Comparing antibody Fv variants against a winged helix-turn-helix protein

The target was a winged helix-turn-helix domain-containing protein from Halobacteria: MKQRHSASWMEQLDDRILEHLDEEPWSSVSVMASRSCFRASKARIRERCQMLARAGLIAPVHHDMYEITTWGIRYLEGEIDADHQPRPVA

The starting Fv, numbered sequentially along each chain, was: VH: EVQLVESGGGLVQPGRSLRLSCTASGFTFSDYLMDWVRQAPGKGLEWVAEIGSRARNLHTEYAESVKGRFTISRDDSKSIVYLQMNSLRTEDTALYYCTRIADDVVEDFAGVAMDVWGKGTTVTVSS VL: DIQMTQSPSSVSASVGDRVTITCRASQSVKRKVNWYQQKPGKAPKLLIYKASRLQSGVPSRFSGSGSGTDFTLTISSLQPEDFASYFCQQDLSLRMTFGGGTKVEME

In silico complex, binder last:
């Protein structure tokens, strides 16, 4: 498996969210929070989804649901450096 | 109506330079990645270069065959993408298409493929 | 760079025939494959993206399938306007690459 190049703002939970959305498109924060493999609260997962969306690695679809972007897939496959993507700043 | 119109093609000698332009209209230009794809006479399609949208920090990428010789750039205020072609070779002879790719970051979910193409501008490199 | 090997290079077919075109990637491109149609003297037109999704306005007789390295474009019942060249393209890599093309011509 190719090595991922994460950005300094990213956390391990972000990779779990991206991997889930790669397998389960149009998944909601509530669905992800129900999975024990995330080991995170709904509020925590929502926060990370918002960060990932600002960075352009996922996109909101409808209500509380997200889809992984082409750039999110490229990150997971080691094709890009996440530090070269939009930074999720205030 | 969404349109891409290329210009600047012509006949040039090997080793010379040429600048192509592509004028866009009918969409929010700054939301799109812009690409050049070329097609040699009677041959298939070859991707040449891409420049990212503003959201992608205007990142550029080139095919290995043109890297170091070609430079892609864009002017979002004029909705124009450029291809500066230096040190031209006979194998650069082709019809050059301008095309766009929707940036996933914006809510245009029509796809991440080249959904609109111009008619192309012909570059002939011949001694 | 990821090589896209497209076959056949040409096919002779009649109206109403089922036509299948294949594309093989030198490494996995997941589902990041697009298909384009090009008629003589015209620019390419997007048909299929993300391996199997039909672009708006494309007739349902066109379909795409595949994942990983092996991909197909199928025309279920060839129409007169479908005689054209077809190209696959991967967009997993920032350095995108096209297949060599398949010319579908009247028998």
């Amino acid at each position: 498996m190719k090595q991922r190049h994460s950005a300094s703002w990213m956390e391990q939970l972000d990779d779990r969210i991206l991997e889930h959305l790669d397998e389960e498109p149009w998944s909601s924060v509530s669905v992800m929070a129900s999975r024990s493999c995330f080991r995170a609260s709904k509020a925590r997962i929502r926060e990370r989804c918002q960060m990932l969306a600002r960075a352009g690695l996922i996109a909101p679809v409808h209500h509380d649901m997200y889809e992984i972007t082409t750039w999110g897939i490229r990150y997971l496959e080691g094709e890009i450096d996440a530090d070269h993507q939009p930074r999720p700043v205030a | 109506e969404v349109q891409l119109v290329e210009s600047g093609g012509g006949l040039v000698q090997p080793g010379r330079s040429l600048r192509l332009s592509c004028t866009a209209s009918g969409f929010t230009f700054s939301d799109y990645l812009m690409d050049w794809v070329r097609q040699a006479p009677g041959k298939g399609l070859e991707w040449v270069a891409e420049i990212g949208s503003r959201a992608r920090n205007l990142h550029t990428e080139y095919a290995e065959s043109v890297k170091g010789r070609f430079t892609i750039s864009r002017d979002d205020s004029k909705s124009i993408v450029y291809l500066q072609m230096n040190s031209l070779r006979t194998e650069d002879t082709a019809l050059y298409y301008c095309t766009r790719i929707a940036d996933d970051v914006v809510e245009d979910f029509a796809g991440v493929a080249m959904d609109v193409w111009g008619k192309g501008t012909t570059v002939t490199v011949s001694s | 760079d990821i090589q896209m090997t497209q076959s056949p290079s040409s096919v002779s077919a009649s109206v109403g025939d089922r036509v299948t075109i294949t594309c093989r990637a030198s490494q996995s491109v997941k589902r990041k494959v697009n298909w384009y149609q090009q008629k003589p003297g015209k620019a390419p037109k997007l048909l299929i993206y993300k391996a199997s999704r039909l672009q708006s306005g494309v007739p349902s007789r066109f379909s795409g399938s595949g994942s990983g390295t092996d991909f197909t474009l199928t025309i279920s019942s060839l129409q007169p306007e479908d005689f054209a060249s077809y190209f696959c393209q991967q967009d997993l890599s920032l350095r995108m690459t096209f297949g060599g093309g398949t010319k579908v011509e009247m028998e």

All structures and binding outcomes here were predicted from modeled interfaces, not measured.

Step 1. Light L92H, in CDR-L3, gave a far poorer predicted binder than the starting design, which remained the template for further mutation. The backbone of Leu92 had hydrogen-bonded to target Arg74. Histidine could in principle do the same, but the variant could not be placed reliably on the target, so the contacts left the loss unexplained.

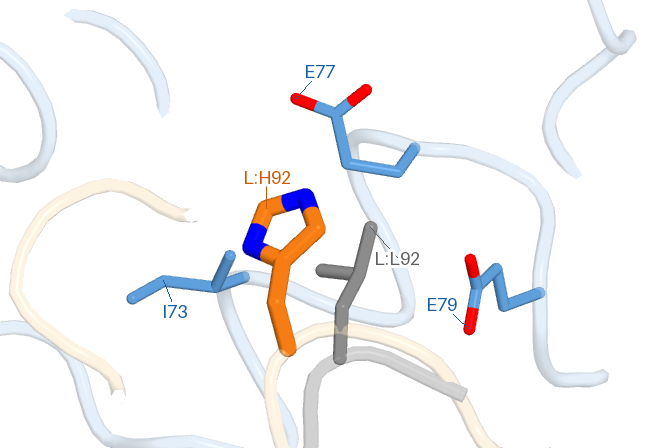
Light L92H beside target Ile73, Glu77 and Glu79, with the old side chain gray, the new one orange and target residues blue. Throughout, dashed lines are the polar contacts of just the one model drawn; some don't hold up in repeat predictions, and the text doesn't count them.

Step 2. Light K30M, in CDR-L1, was predicted to diminish binding sharply and was dropped. Lys30 had formed salt bridges with target Asp22 and Glu77, while the variant had no dependable binding mode. Methionine has similar reach but is neutral, suggesting that this acidic patch needed a positive charge.

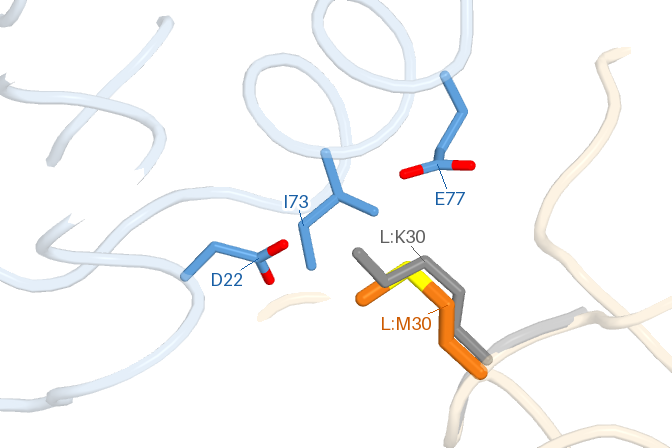
Light K30M, overlaid on the template's pose, near target Asp22, Ile73 and Glu77.

Step 3. Light D91V, in CDR-L3, was predicted to stabilize the complex and became the template. Both residues hydrogen-bonded to target Arg74 through the backbone. Light Leu94 gained packing and a backbone hydrogen bond with target Glu79, although heavy Val105, heavy Phe109 and light Lys30 lost some packing. Removing a negative charge near an acidic surface may have helped.

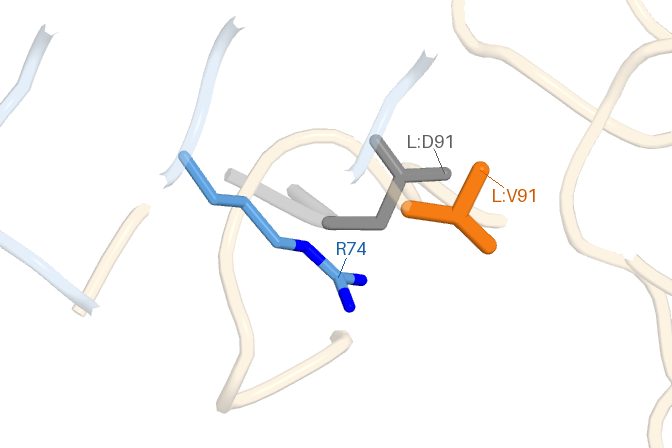
Light D91V beside target Arg74.

Step 4. Light S93K, in the same loop, made a better predicted binder and was carried forward. Serine had hydrogen-bonded to target Glu79. Lysine instead lay against that residue and formed a salt bridge with target Glu77, keeping the backbone bond to Arg74. The new charge pair plausibly outweighed the packing that light Leu94 lost with target Glu79.

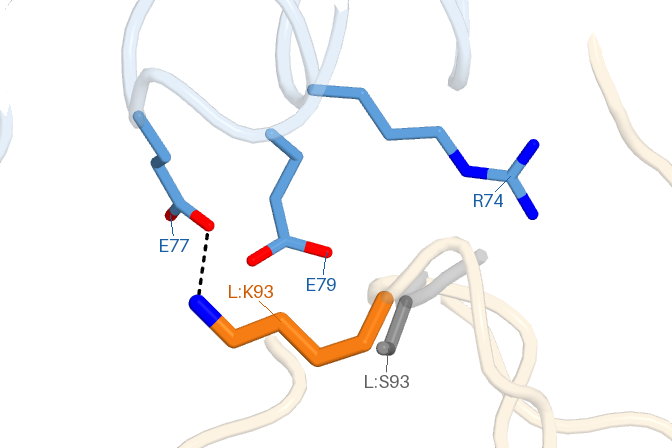
Light S93K with target Arg74, Glu77 and Glu79.

Step 5. Together, heavy A55L/light K93Y were predicted to destabilize the complex, so neither was kept. In CDR-H2, Ala55 had rested on target Pro86, which leucine only grazed. Tyrosine still met target Glu79 but gave up the bonds to Glu77 and Arg74. Either mutation could have been responsible.

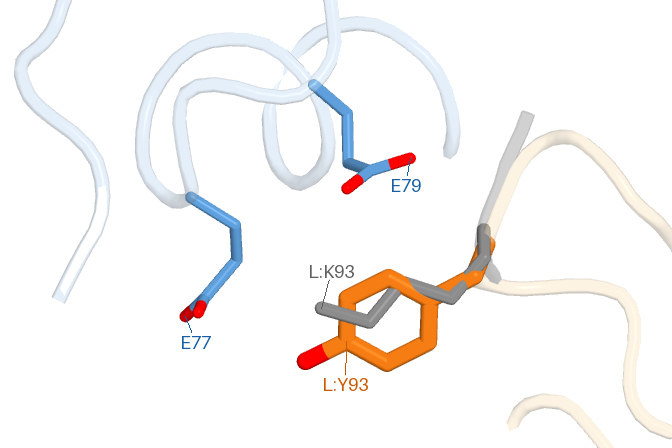
Light K93Y near target Glu77 and Glu79.

Step 6. Heavy D104A, in CDR-H3, was predicted to boost binding and entered the template. Aspartate had packed against target Thr69, whereas alanine merely brushed Thr69 and Ala59. Meanwhile, heavy Ala110 gained a backbone-to-backbone hydrogen bond with target Thr70. A smaller, neutral residue perhaps let the loop settle more favorably.

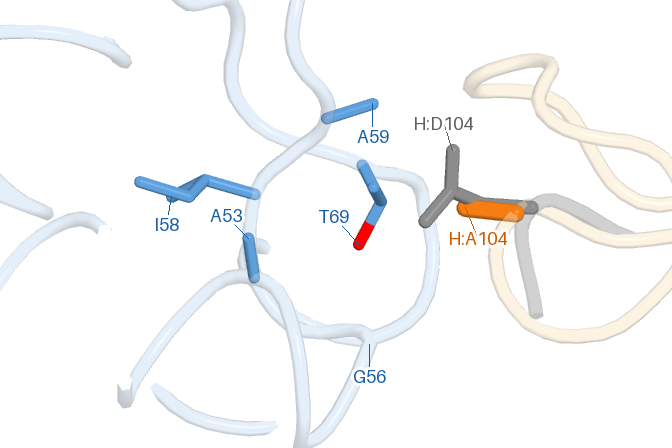
Heavy D104A among target Gly56, Ala59 and Thr69.

Step 7. With heavy R56I, in CDR-H2, the Fv was a much poorer predicted binder, and the template stood. Arg56 had stretched across target Trp71, His84, Gln85 and Pro86, hydrogen-bonding to Gln85. The variant yielded no trustworthy complex, possibly because short, branched isoleucine lacked both the reach and the polar tip.

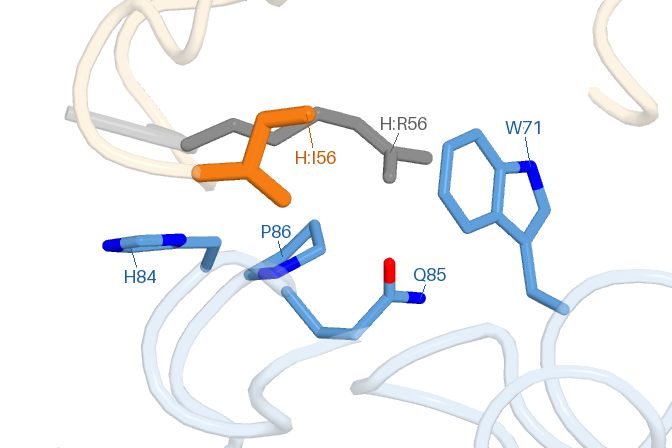
Heavy R56I, superimposed on the template's pose, with target Trp71, His84, Gln85 and Pro86.

Step 8. Heavy R56L was predicted to destabilize the complex severely and was discarded. Again the Fv's placement was uncertain. Leucine branches farther from the backbone than isoleucine, but its side chain cannot replace the hydrogen bond to target Gln85 either. Hydrophobic bulk alone appeared insufficient.

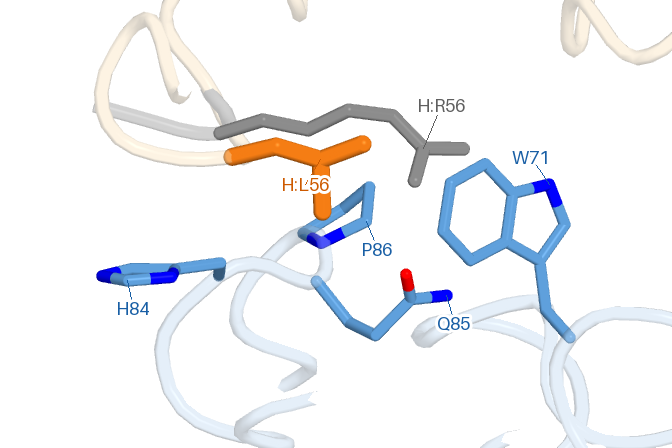
Heavy R56L, overlaid on the template's pose, with target Trp71, His84, Gln85 and Pro86.

Step 9. Heavy A55L/R56K was predicted to diminish binding, leaving the template unchanged. Leucine preserved alanine's contact with target Pro86. Lysine kept the packing on target Trp71 and Pro86 and the hydrogen bond to Gln85, but no longer packed against His84 or Gln85. It looked like a partial substitute for arginine, though the accompanying mutation obscured its own effect.

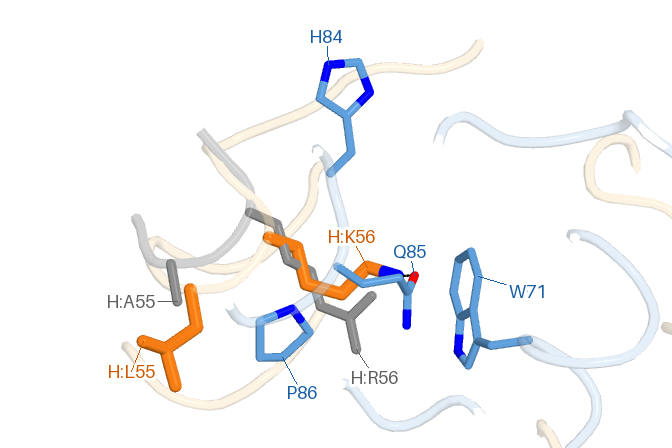
Heavy A55L/R56K near target Trp71, His84, Gln85 and Pro86.

Step 10. Light K30F produced a far poorer predicted binder and was set aside. In this template, lysine paired with target Asp22 and leaned on Ile73. Phenylalanine touched both but could form no salt bridge, and a nonpolar ring against a carboxylate was probably a costly exchange.

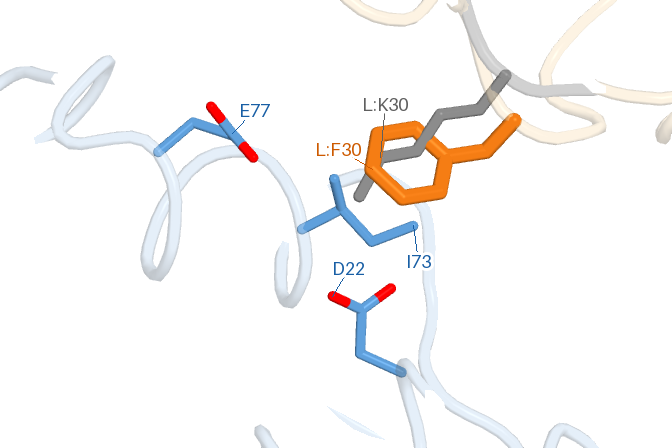
Light K30F beside target Asp22, Ile73 and Glu77.

Step 11. Light K32L/K93S was predicted to boost binding and became the template, restoring the starting serine at position 93. In CDR-L1, Leu32 lost lysine's hydrogen bond to target Thr70 but extended its packing from Thr70 to Ile73, a natural partner for leucine. Ser93 gave up the salt bridge to target Glu77 and made little contact. Nearby, light Arg31 gained a salt bridge with target Asp22, and light Lys50 a hydrogen bond to the backbone of target Ile68. A closer fit around CDR-L1 may have offset the losses, but neither mutation was tested alone on this template.

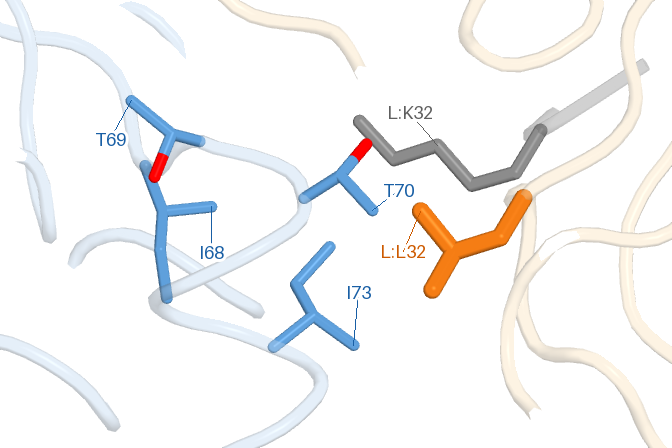
Light K32L with target Ile68, Thr69, Thr70 and Ile73.

Step 12. The light R31Y/L92Q variant was a poorer predicted binder and went no further. Tyrosine traded arginine's salt bridge and hydrogen bond with target Asp22 for packing on Ile73. Glutamine only skimmed target Glu77 and Glu79, where leucine had packed. Both losses could have contributed.

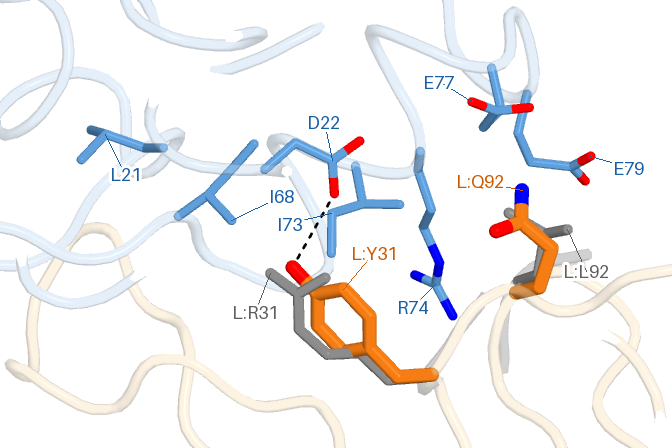
Light R31Y/L92Q near target Asp22, Ile73, Glu77 and Glu79.

Step 13. Combining heavy A110R/light L92Y was predicted to destabilize the complex, so the template held. Arginine kept the backbone bond to target Thr70 and added a salt bridge to Glu67 and a hydrogen bond to the Pro60 backbone. Tyrosine added a hydrogen bond to target Glu77. However, packing was lost between heavy position 110 and target Thr69, and between light Leu94 and target Arg74. The contacts did not clearly explain the result, which showed that extra polar bonds need not improve a prediction.

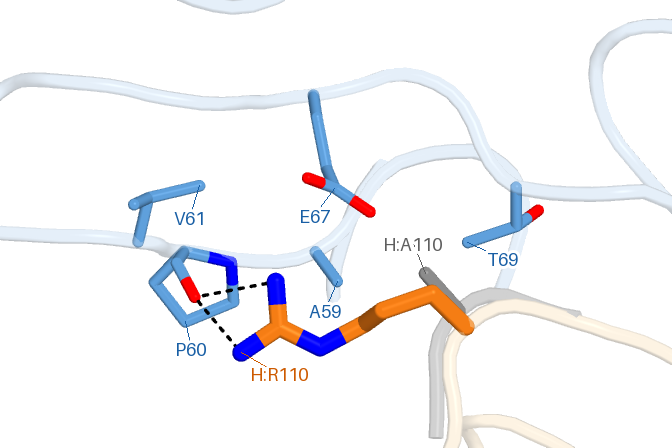
Heavy A110R among target Ala59, Pro60, Glu67 and Thr69.

Step 14. Light M96Q, in CDR-L3, left predicted binding about the same and was not adopted. Both side chains scarcely reached target Arg74, consistent with a peripheral position, although light Leu94 lost its packing on target Trp71.

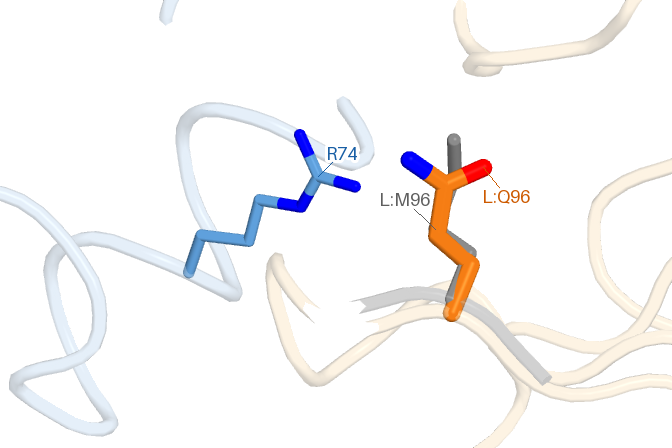
Light M96Q near target Arg74.

Step 15. Light L94F, in CDR-L3, was predicted to diminish binding, and leucine stayed. It had nestled against target Trp71, Arg74 and Ile80, of which phenylalanine retained Trp71 and Ile80. Heavy Asp103 also lost its hydrogen bond to target Trp71. Despite new heavy-chain packing elsewhere, the rigid ring seemed to fit this site less well.

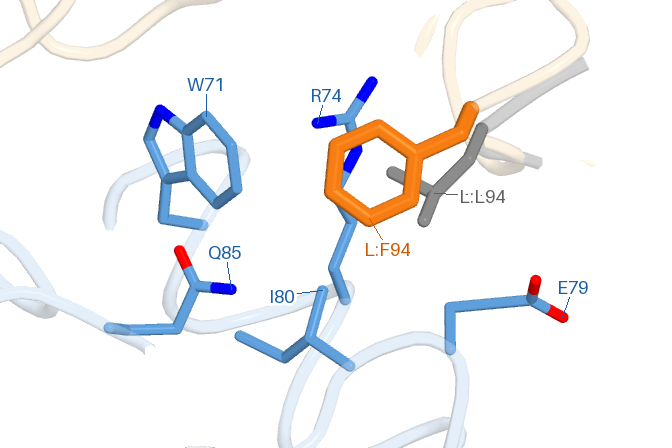
Light L94F among target Trp71, Arg74 and Ile80.

Step 16. Light K30Y gave a poorer predicted binder and was not retained. Tyrosine preserved packing on target Ile73 and Glu77 and hydrogen-bonded to Glu77, but the salt bridges to Asp22 and Glu77 disappeared. As with methionine and phenylalanine, the missing charge was the likely cause.

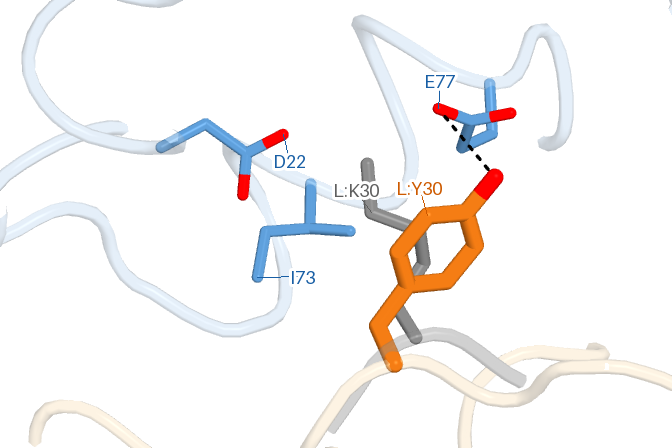
Light K30Y beside target Asp22, Ile73 and Glu77.

The best design was the template from step 11, a far better predicted binder than the start, carrying heavy D104A and light K32L/D91V: VH: EVQLVESGGGLVQPGRSLRLSCTASGFTFSDYLMDWVRQAPGKGLEWVAEIGSRARNLHTEYAESVKGRFTISRDDSKSIVYLQMNSLRTEDTALYYCTRIADAVVEDFAGVAMDVWGKGTTVTVSS VL: DIQMTQSPSSVSASVGDRVTITCRASQSVKRLVNWYQQKPGKAPKLLIYKASRLQSGVPSRFSGSGSGTDFTLTISSLQPEDFASYFCQQVLSLRMTFGGGTKVEME

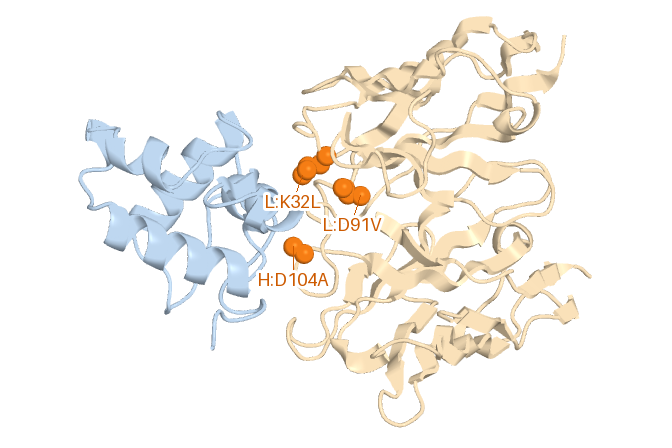
The final complex, with the target pale blue, the Fv pale orange and side chains differing from the start as orange spheres.

Overall, the predictions favored positive light-chain residues opposite the target's acidic patches. In the confidently modeled final interface, light Lys30 paired with target Asp22 and Glu77, light Arg31 with target Asp22, and light Lys50 and Arg53 with target Glu67. Leucines supplied close packing: light Leu32 on target Thr70 and Ile73, light Leu92 on target Glu77 and Glu79, and light Leu94 on target Trp71, Arg74 and Ile80.

On the heavy chain, the predictions favored a long, hydrogen-bonding arginine at 56, spanning target Trp71, Gln85 and Pro86. Heavy Leu33, Asp103 and Val112 also surrounded that tryptophan, while the backbone of heavy Ala110 bonded to target Thr70. Compact neutral residues were preferred to aspartate at heavy 104 and light 91. The predictions argued against neutralizing light Lys30, putting an aliphatic residue at heavy 56, or introducing histidine at light 92 or phenylalanine at light 94.